# Nanobody mutations against bacillithiol system protein YtxJ

The target is YtxJ from Robiginitalea: MKLGSLFKSGRGDKPVFPWKPLNQEEQLEQLLQDSADRPQVVFKHSTRCGISSMMLRRFENIWINEEGADFYYLDLISFRGLSAMIADKSGVRHESPQVLIFENGQVKAVASHSAIGELSL

The starting nanobody, numbered sequentially along its chain: QVQLVESGGGLVQPGGSLRLSCAASGFTLSRADASWVRQAPGEGFEWVSSISTDGRTFDGDSAKGRFTTSRDDAKNTLYLQMSNLQPEDTGVYYCATNYEVDEGDWPESWGQGTQVTVSS

This is the structural model for those sequences.
């Protein structure tokens, strides 16, 4: 490895996707409140799946420049209870992977599996 | 035992067509999200297209306008009809499926792949 370490700043010009980890119940309450002002996007990801990982990467590429929403990442393996709460509060059947968009405290859009790539605000 | 077996690959000239098949056993294919994925030599995996449980199809950028994914429920078989093939479509094509076996757990199954080579 050449020692250009002083110039090492992640990926240089490409920003890291601004995921907020969703791992606490109070975060869910807060994002629902925040959805009155800005769309709140929740990506439920199965960390064991290659296809889920491809859909996550496709989502990141499509949405990287979206500045009008907040983006939450839910690790479905680690936080099954939060997944159940989302289904209860939203009335949307749990699927994996799945993306939900909240506006004004309600689900505006949902997509699961391969359909995730077609979501828009 | 879950098993996916791809077939139909081969050598084709640019502009040509191929139909790939993926025969599934051990589960009902129509209850899974099913995908075609490819890997060019020395590269990572690229998602090509999918068909959902409700029969809707979703295409990656490489597939739009040229590839059609379909499913024959009676034969428990996934298909990829490829047309206007170009050298950059060369690679190993896999079928992969996800279906729920536990809450929040959608295990994957992958086939062995079938080689597609597009060469003039």
């Amino acid at each position: 490895m050449k020692l250009g370490s002083l110039f090492k700043s992640g990926r240089g010009d490409k920003p890291v996707f601004p995921w907020k980890p969703l791992n606490q119940e109070e975060q869910l309450e807060q994002l629902l409140q925040d959805s009155a002002d800005r769309p709140q996007v929740v990506f439920k990801h199965s960390t064991r799946c290659g296809i889920s990982s491809m859909m996550l990467r496709r989502f990141e590429n499509i949405w990287i420049n979206e500045e009008g929403a907040d983006f939450y990442y839910l690790d479905l393996i680690s936080f099954r209870g939060l997944s159940a709460m989302i289904a209860d509060k939203s009335g949307v059947r749990h699927e994996s992977p799945q993306v939900l968009i909240f506006e004004n405290g309600q689900v505006k859009a949902v997509a699961s599996h391969s359909a995730i790539g077609e979501l828009s605000l | 035992q879950v098993q996916l077996v791809e077939s139909g690959g081969g050598l084709v000239q640019p502009g040509g067509s191929l139909r790939l098949s993926c025969a599934a056993s051990g589960f009902t294919l129509s209850r899974a999200d099913a995908s075609w994925v490819r890997q060019a030599p020395g590269e990572g995996f690229e998602w090509v297209s999918s068909i959902s449980t409700d029969g809707r199809t979703f295409d990656g950028d490489s597939a739009k306008g040229r590839f059609t994914t379909s499913r024959d429920d009676a034969k428990n078989t996934l298909y990829l009809q490829m047309s206007n093939l170009q050298p950059e479509d060369t690679g190993v094509y896999y079928c992969a499926t996800n279906y729920e076996v536990d809450e929040g757990d959608w295990p994957e199954s992958w086939g062995q792949g079938t080689q597609v080579t597009v060469s003039s």

All structures and binding effects described here come from computational prediction, not laboratory measurement.

## D33Y, F58Y and W106Y

Q: In the binder's CDR1, Asp33 touches target His113 and hydrogen-bonds to Ser114. Phe58 in CDR2 lies against target Ser114, Ala115 and Glu118, and Trp106 in CDR3 against Ser96 and His113. What if all three become tyrosine?

A: Predicted affinity increases, and this design becomes the reference. Tyr33 stays on His113 and hydrogen-bonds to target Glu95, Tyr58 keeps the same partners, and Tyr106 rests on Glu95. Binder Arg56 gains a salt bridge to Glu118, and binder Asn98 a hydrogen bond to His113. Hydroxyl-bearing rings may suit this polar surface, though no single mutation can be credited.

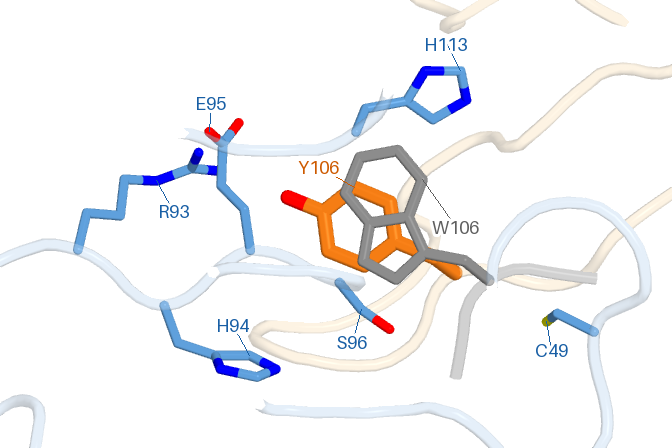
W106Y near target Glu95, Ser96 and His113, with the old side chain gray, the new one orange and target residues blue. These views use one predicted model apiece and draw its polar contacts as dashes; some don't hold up in repeat predictions, and the text doesn't count them.

## E100R

Q: Glu100 in CDR3 forms a salt bridge with target Arg93. What does reversing its charge do?

A: Predicted affinity is essentially unchanged, so the reference stays. Arg100 lies against Arg93 despite their like charges, suggesting that the salt bridge contributes little or that packing makes up for it.

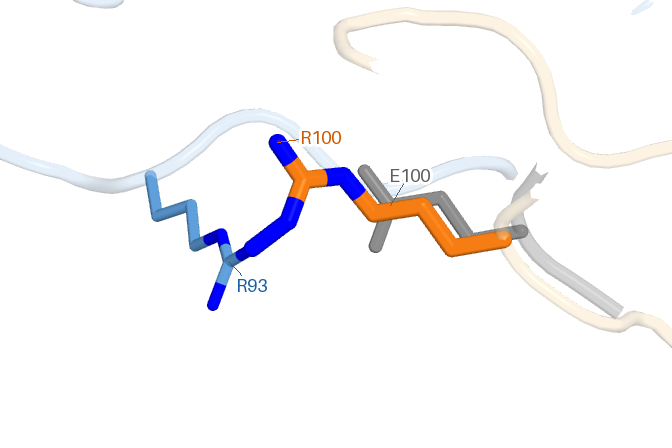
E100R beside target Arg93.

## A32F

Q: Ala32 in CDR1 has no lasting contact with the target. How does phenylalanine fare here?

A: Predicted affinity decreases. Phe32 does not engage the target either, while binder Tyr33 loses its bond to target Glu95 and binder Glu108 its packing on target Ile51. The added bulk may disturb the binder's loops.

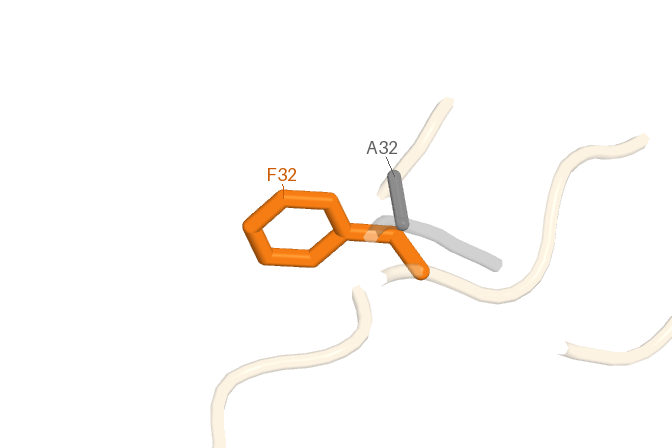
A32F, with no target residue close enough to draw.

## Y106N

Q: Tyr106 rests on target Glu95. What happens with a small amide in its place?

A: The model predicts a decrease in affinity. Asn106 touches target Ser96 and hydrogen-bonds to its backbone, but binder Asn98 loses its bond to target His113. The new bond apparently cannot replace the ring's broad surface.

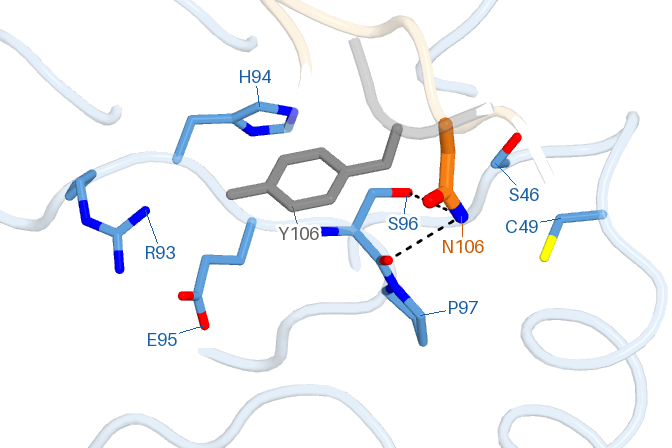
Y106N by the target loop containing Arg93, Glu95 and Ser96.

## A32F, D59L and E100R

Q: Ala32 makes no lasting contact, Asp59 in CDR2 grazes target Arg58, and Glu100 pairs with target Arg93. What comes of mutating them together?

A: Predicted affinity decreases sharply. Phe32 and Arg100 do not engage the target, and Leu59 still only grazes it. Binder Tyr33 loses its bond to target Glu95, and binder Ala96 leaves target Ile51. A32F is unfavorable alone, but the further drop could reflect D59L or the combination.

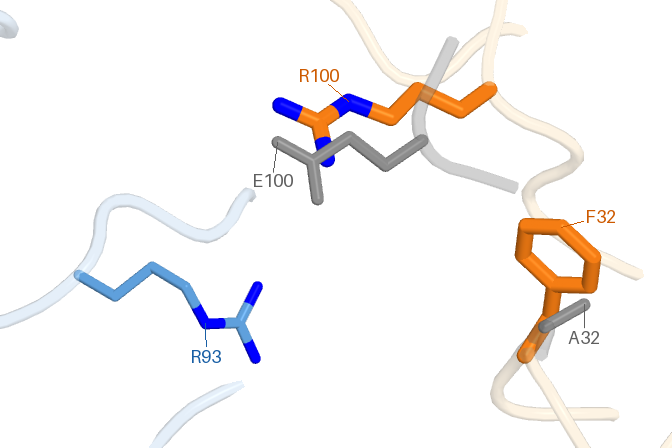
E100R and A32F, with target Arg93.

## Y33R, Y106T and E108R

Q: Tyr33 contacts target Glu95 and His113, and Tyr106 touches Glu95. Glu108 in CDR3 sits on target Cys49, Gly50 and Ile51, hydrogen-bonding to the backbone of the last two. What follows from replacing all three?

A: There is a large decrease in predicted affinity. The model cannot place this binder reliably, so its contacts are unknown. Losing both rings and the backbone-binding carboxylate may remove too much at once.

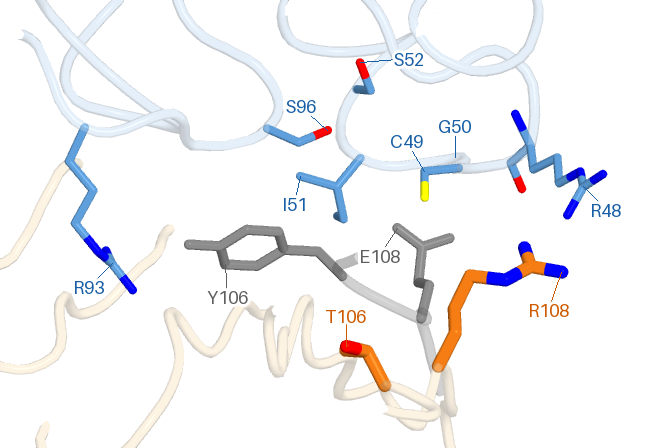
E108R and Y106T laid onto the earlier design's pose, near target Cys49, Gly50, Ile51 and Ser96.

## P107E

Q: Pro107 in CDR3 has no stable contact with the target. Does a glutamate there matter?

A: Predicted affinity increases, making this the new reference. Glu107 also stays clear of the target. Binder Tyr106 now reaches target His113, while the Tyr33 and Asn98 hydrogen bonds and Glu108's packing on target Gly50 disappear. These contacts do not explain the gain; removing proline may let the loop settle differently.

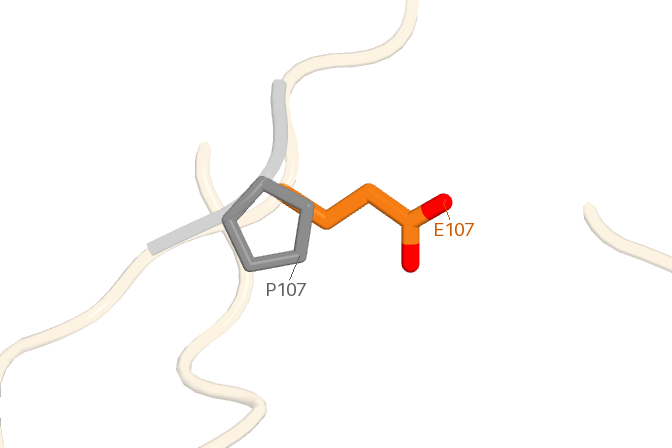
P107E, with no target residue within drawing range.

## Y33G, Y58N and E103D

Q: Tyr33 lies on target His113, Tyr58 covers Ser114, Ala115 and Glu118, and Glu103 in CDR3 brushes target Arg93 and His94. What do smaller residues do?

A: Predicted affinity decreases steeply. The binder shifts, and Gly33 and Asp103 make no lasting contact. Asn58 hydrogen-bonds to Ser114 and Glu118, but binder Ser50 loses its bond to Ser114, and Tyr106 loses its hold on target Glu95 and His113. The rings may help fix the binder's orientation.

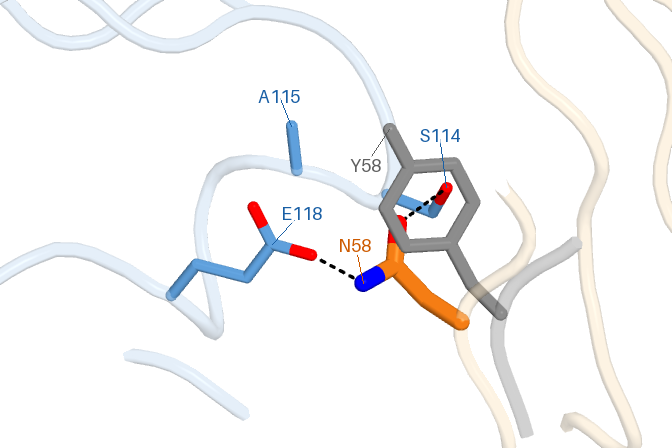
Y58N beside target Ser114, Ala115 and Glu118.

## Y106R

Q: In the reference, Tyr106 hydrogen-bonds to target Glu95 and leans on His113. How does arginine compare?

A: Affinity is predicted to decrease greatly. Arg106 keeps neither contact and sits near target Arg93. Repulsion probably compounds the loss of the ring.

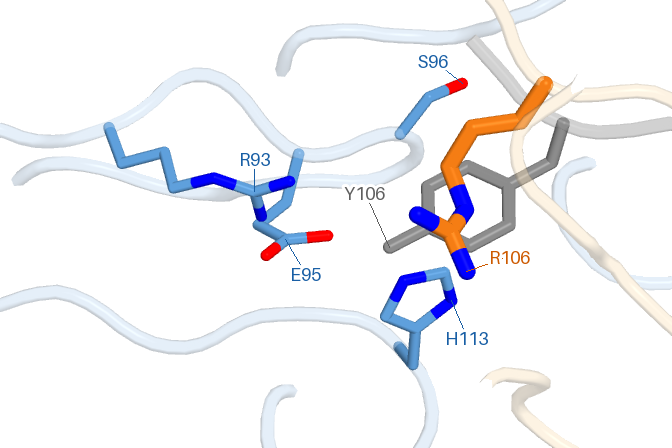
Y106R among target Arg93, Glu95, Ser96 and His113.

## D54G

Q: Asp54 in CDR2 does not engage the target. What if its side chain is removed?

A: Predicted affinity holds about level, and the reference is retained. Gly54 makes no lasting contact either, so this side chain seems dispensable.

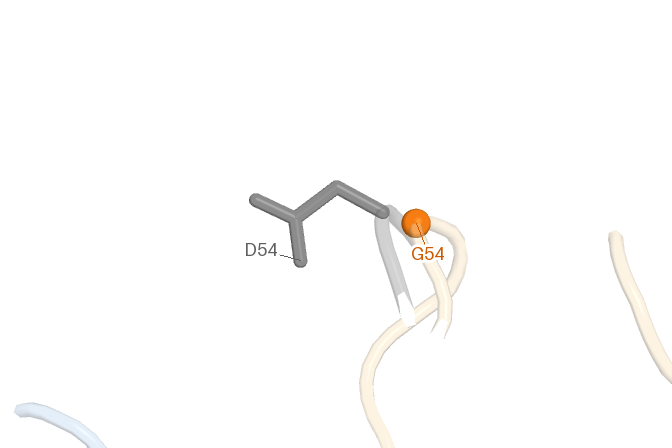
D54G, with no target residue near enough to show.

## Y33H, S35L and E108M

Q: Tyr33 touches target His113, Ser35 in CDR1 grazes target Ile51, and Glu108 bonds to the backbone of target Gly50 and Ile51. What is the effect of histidine, leucine and methionine, respectively?

A: A large decrease in predicted affinity follows. His33 hydrogen-bonds to His113, and Leu35 and Met108 pack against Ile51, but the backbone bonds vanish. Binder Phe45 also leaves target Met54. Gly50 and Ile51 begin a helix, where exposed backbone NH groups plausibly favor a carboxylate over a hydrophobic group.

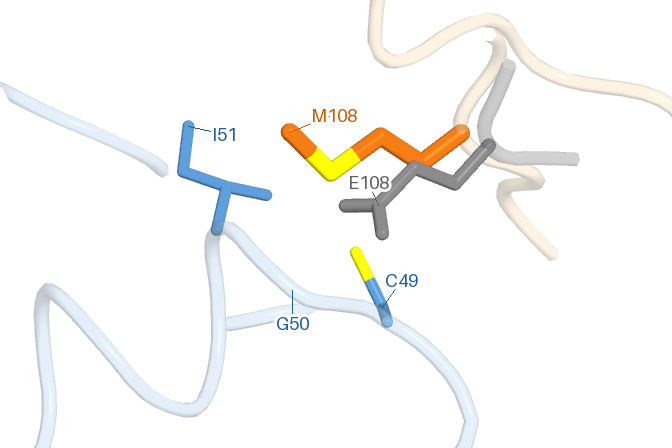
E108M against target Cys49, Gly50 and Ile51.

## Y58F, D105E and E108F

Q: Tyr58 covers target Ser114, Ala115 and Glu118, Asp105 in CDR3 pairs with target Arg80, and Glu108 bonds to the start of the Gly50 helix. How do these three mutations fare?

A: Predicted affinity decreases markedly. Phe58 and Glu105 preserve their contacts, whereas Phe108 covers target Cys49, Gly50 and Ile51 without hydrogen bonds. Binder Tyr106 also loses its bond to target Glu95. Position 108 is the likeliest cause, though it is not tested alone.

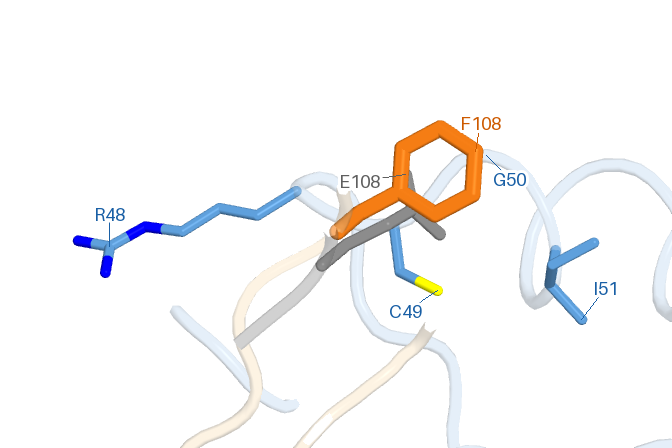
E108F near target Arg48, Cys49, Gly50 and Ile51.

## S50D, Y58T and N98P

Q: Ser50 in CDR2 hydrogen-bonds to target Ser114, Tyr58 lies across the same helix, and Asn98 in CDR3 brushes target Cys49 and Ile51. What happens when all three change?

A: The design shows a steep decrease in predicted affinity. Asp50 and Thr58 both hydrogen-bond to Ser114, but target Ala115 and Glu118 lose the ring. Pro98 only skims target His113, binder Glu100 loses its salt bridge, and Tyr106 loses its Glu95 bond and His113 contact. Proline may reshape CDR3 at a cost the added bonds cannot offset.

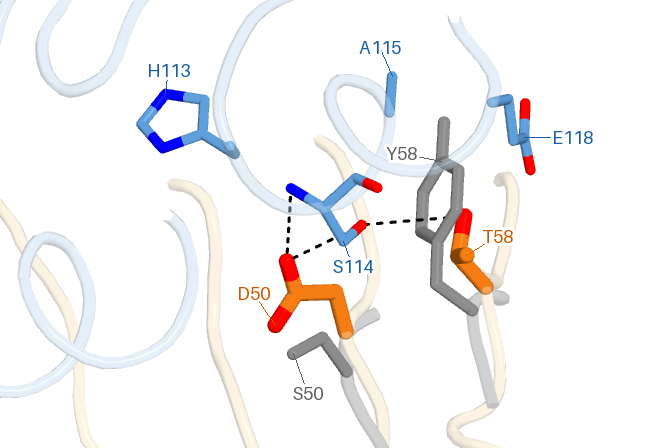
Y58T and S50D by target His113, Ser114, Ala115 and Glu118.

## Y33G, G104R and Y106A

Q: Tyr33 and Tyr106 both touch target His113, while the backbone of Gly104 in CDR3 hydrogen-bonds to target His94 and Ser96. What results from trimming the rings and enlarging the glycine?

A: Predicted affinity decreases by a wide margin. Gly33 and Ala106 lose contact, Arg104 merely brushes His94, and binder Glu100 parts from target Arg93. The close approach to this target loop probably relies on the rings, the glycine or both.

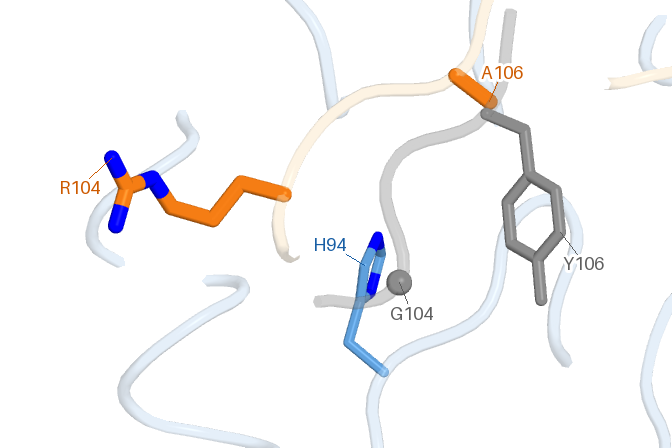
G104R and Y106A near target His94, with the old binder laid onto the new pose.

## Y33D, Y58F and Y106W

Q: Tyr33 and Tyr106 contact target His113, and Tyr58 covers the adjoining helix. What if the starting residues return while Glu107 stays?

A: Predicted affinity decreases. Asp33 bonds to target Ser114 again and Phe58 keeps the helix contacts. Trp106 covers target Glu95, Ser96 and His113 without bonding to Glu95, and binder Asp105 loses its salt bridge to target Arg80. This supports the tyrosines as a set.

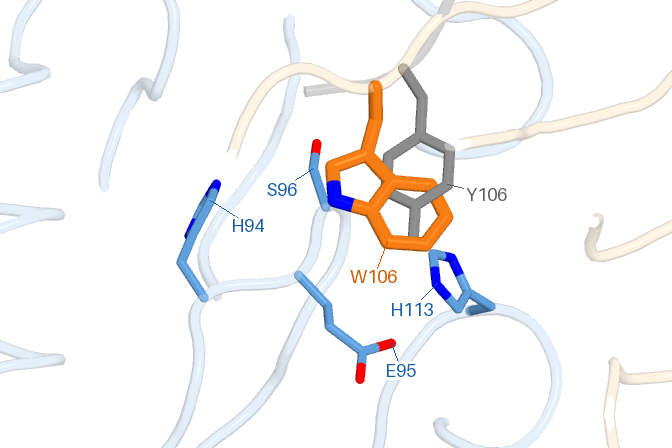
Y106W beside target His94, Glu95, Ser96 and His113.

## A96L, E100R and E103S

Q: In CDR3, Ala96 touches target Ile51, Glu100 pairs with target Arg93, and Glu103 brushes Arg93 and His94. What does this combination do?

A: Predicted affinity increases, and the design takes over as the reference. Leu96 only grazes Ile51, and Ser103 makes no lasting contact. Arg100 lies along Arg93 and hydrogen-bonds to the His94 backbone. Binder Tyr33 regains its bond to target Glu95, and framework Trp47 adds contacts with Ile51 and target Ser114. E100R alone was neutral earlier, so the gain may come from the other mutations or a joint repositioning.

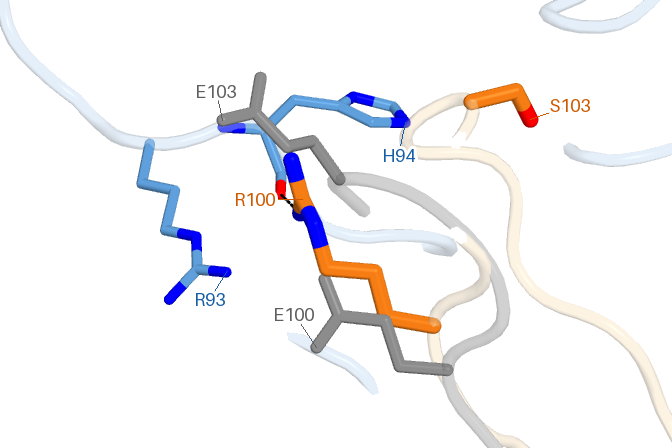
E100R and E103S near target Arg93 and His94.

## Y33E, N98M and R100E

Q: Tyr33 bonds to target Glu95, Asn98 to target His113, and Arg100 to the backbone of target His94. How do two glutamates and a methionine compare?

A: The predicted result is a decrease in affinity. Glu33 bonds to target Ser114, Met98 packs against target Cys49 and Ile51, and Glu100 restores the Arg93 salt bridge. The three original hydrogen bonds are gone, as is binder Tyr106's bond to Glu95, and these losses seem to outweigh the gains.

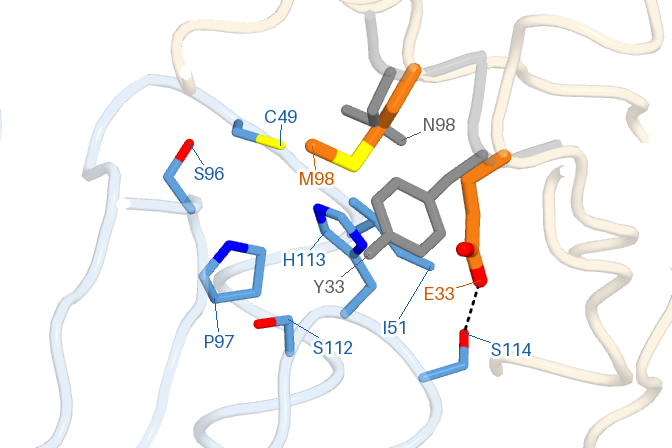
N98M and Y33E near target Cys49, Ile51, His113 and Ser114.

## Y58G, L96I and R100G

Q: Tyr58 covers target Ser114, Ala115 and Glu118, Leu96 grazes target Ile51, and Arg100 contacts target Arg93 and His94. What do two glycines and an isoleucine bring?

A: Predicted affinity decreases. Ile96 packs against Ile51, but Gly58 hardly reaches Ser114 and Gly100 disengages. Binder Ser50 and Tyr106 lose their hydrogen bonds too. Removing two large side chains probably costs more than isoleucine adds.

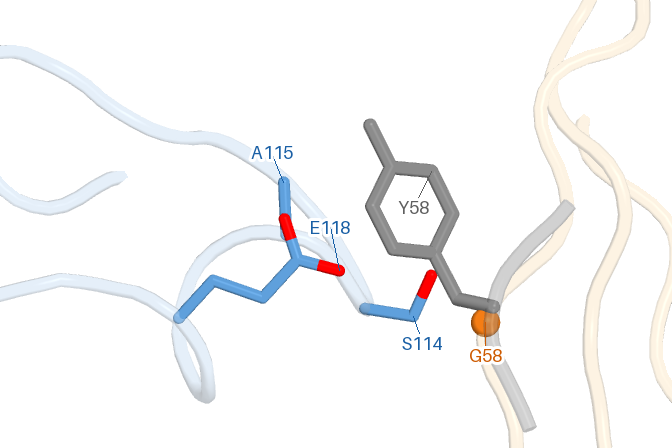
Y58G beside target Ser114, Ala115 and Glu118.

## What this target wants from a binder

The best design carries D33Y, F58Y, A96L, E100R, E103S, W106Y and P107E. Its interface is modelled with confidence, and its predicted affinity is far above that of the start.

Its sequence is: QVQLVESGGGLVQPGGSLRLSCAASGFTLSRAYASWVRQAPGEGFEWVSSISTDGRTYDGDSAKGRFTTSRDDAKNTLYLQMSNLQPEDTGVYYCLTNYRVDSGDYEESWGQGTQVTVSS

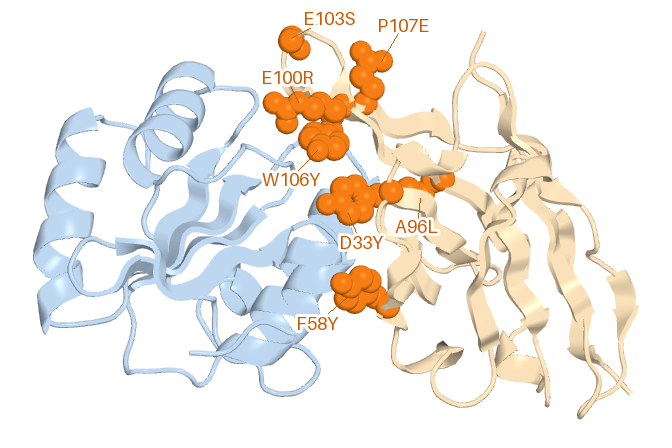
The final complex, with the target pale blue, the binder pale orange and the side chains that differ from the start as orange spheres.

The predictions favor tyrosines at binder positions 33 and 106, around target Glu95 and His113, and at 58, across the target's Ser114 helix. The evidence is most direct at 106, where asparagine and arginine each lower predicted affinity on their own. They also favor keeping Glu108 against the backbone of target Gly50 and Ile51, although it is only ever replaced alongside other residues.

Binder Ser50 and Asn98 supply hydrogen bonds to target Ser114 and His113, and Asp61 and Asp105 pair with target Arg58 and Arg80. Hydrophobic framework residues Val37, Phe45, Trp47 and Trp110 surround target Met54 and are never varied. Position 100 tolerates either charge, and glutamate is preferred to proline at 107.

The predictions argue against a bulky ring at 32, arginine at 106, stripping away the tyrosines, and trading Glu108's hydrogen bonds for hydrophobic contact.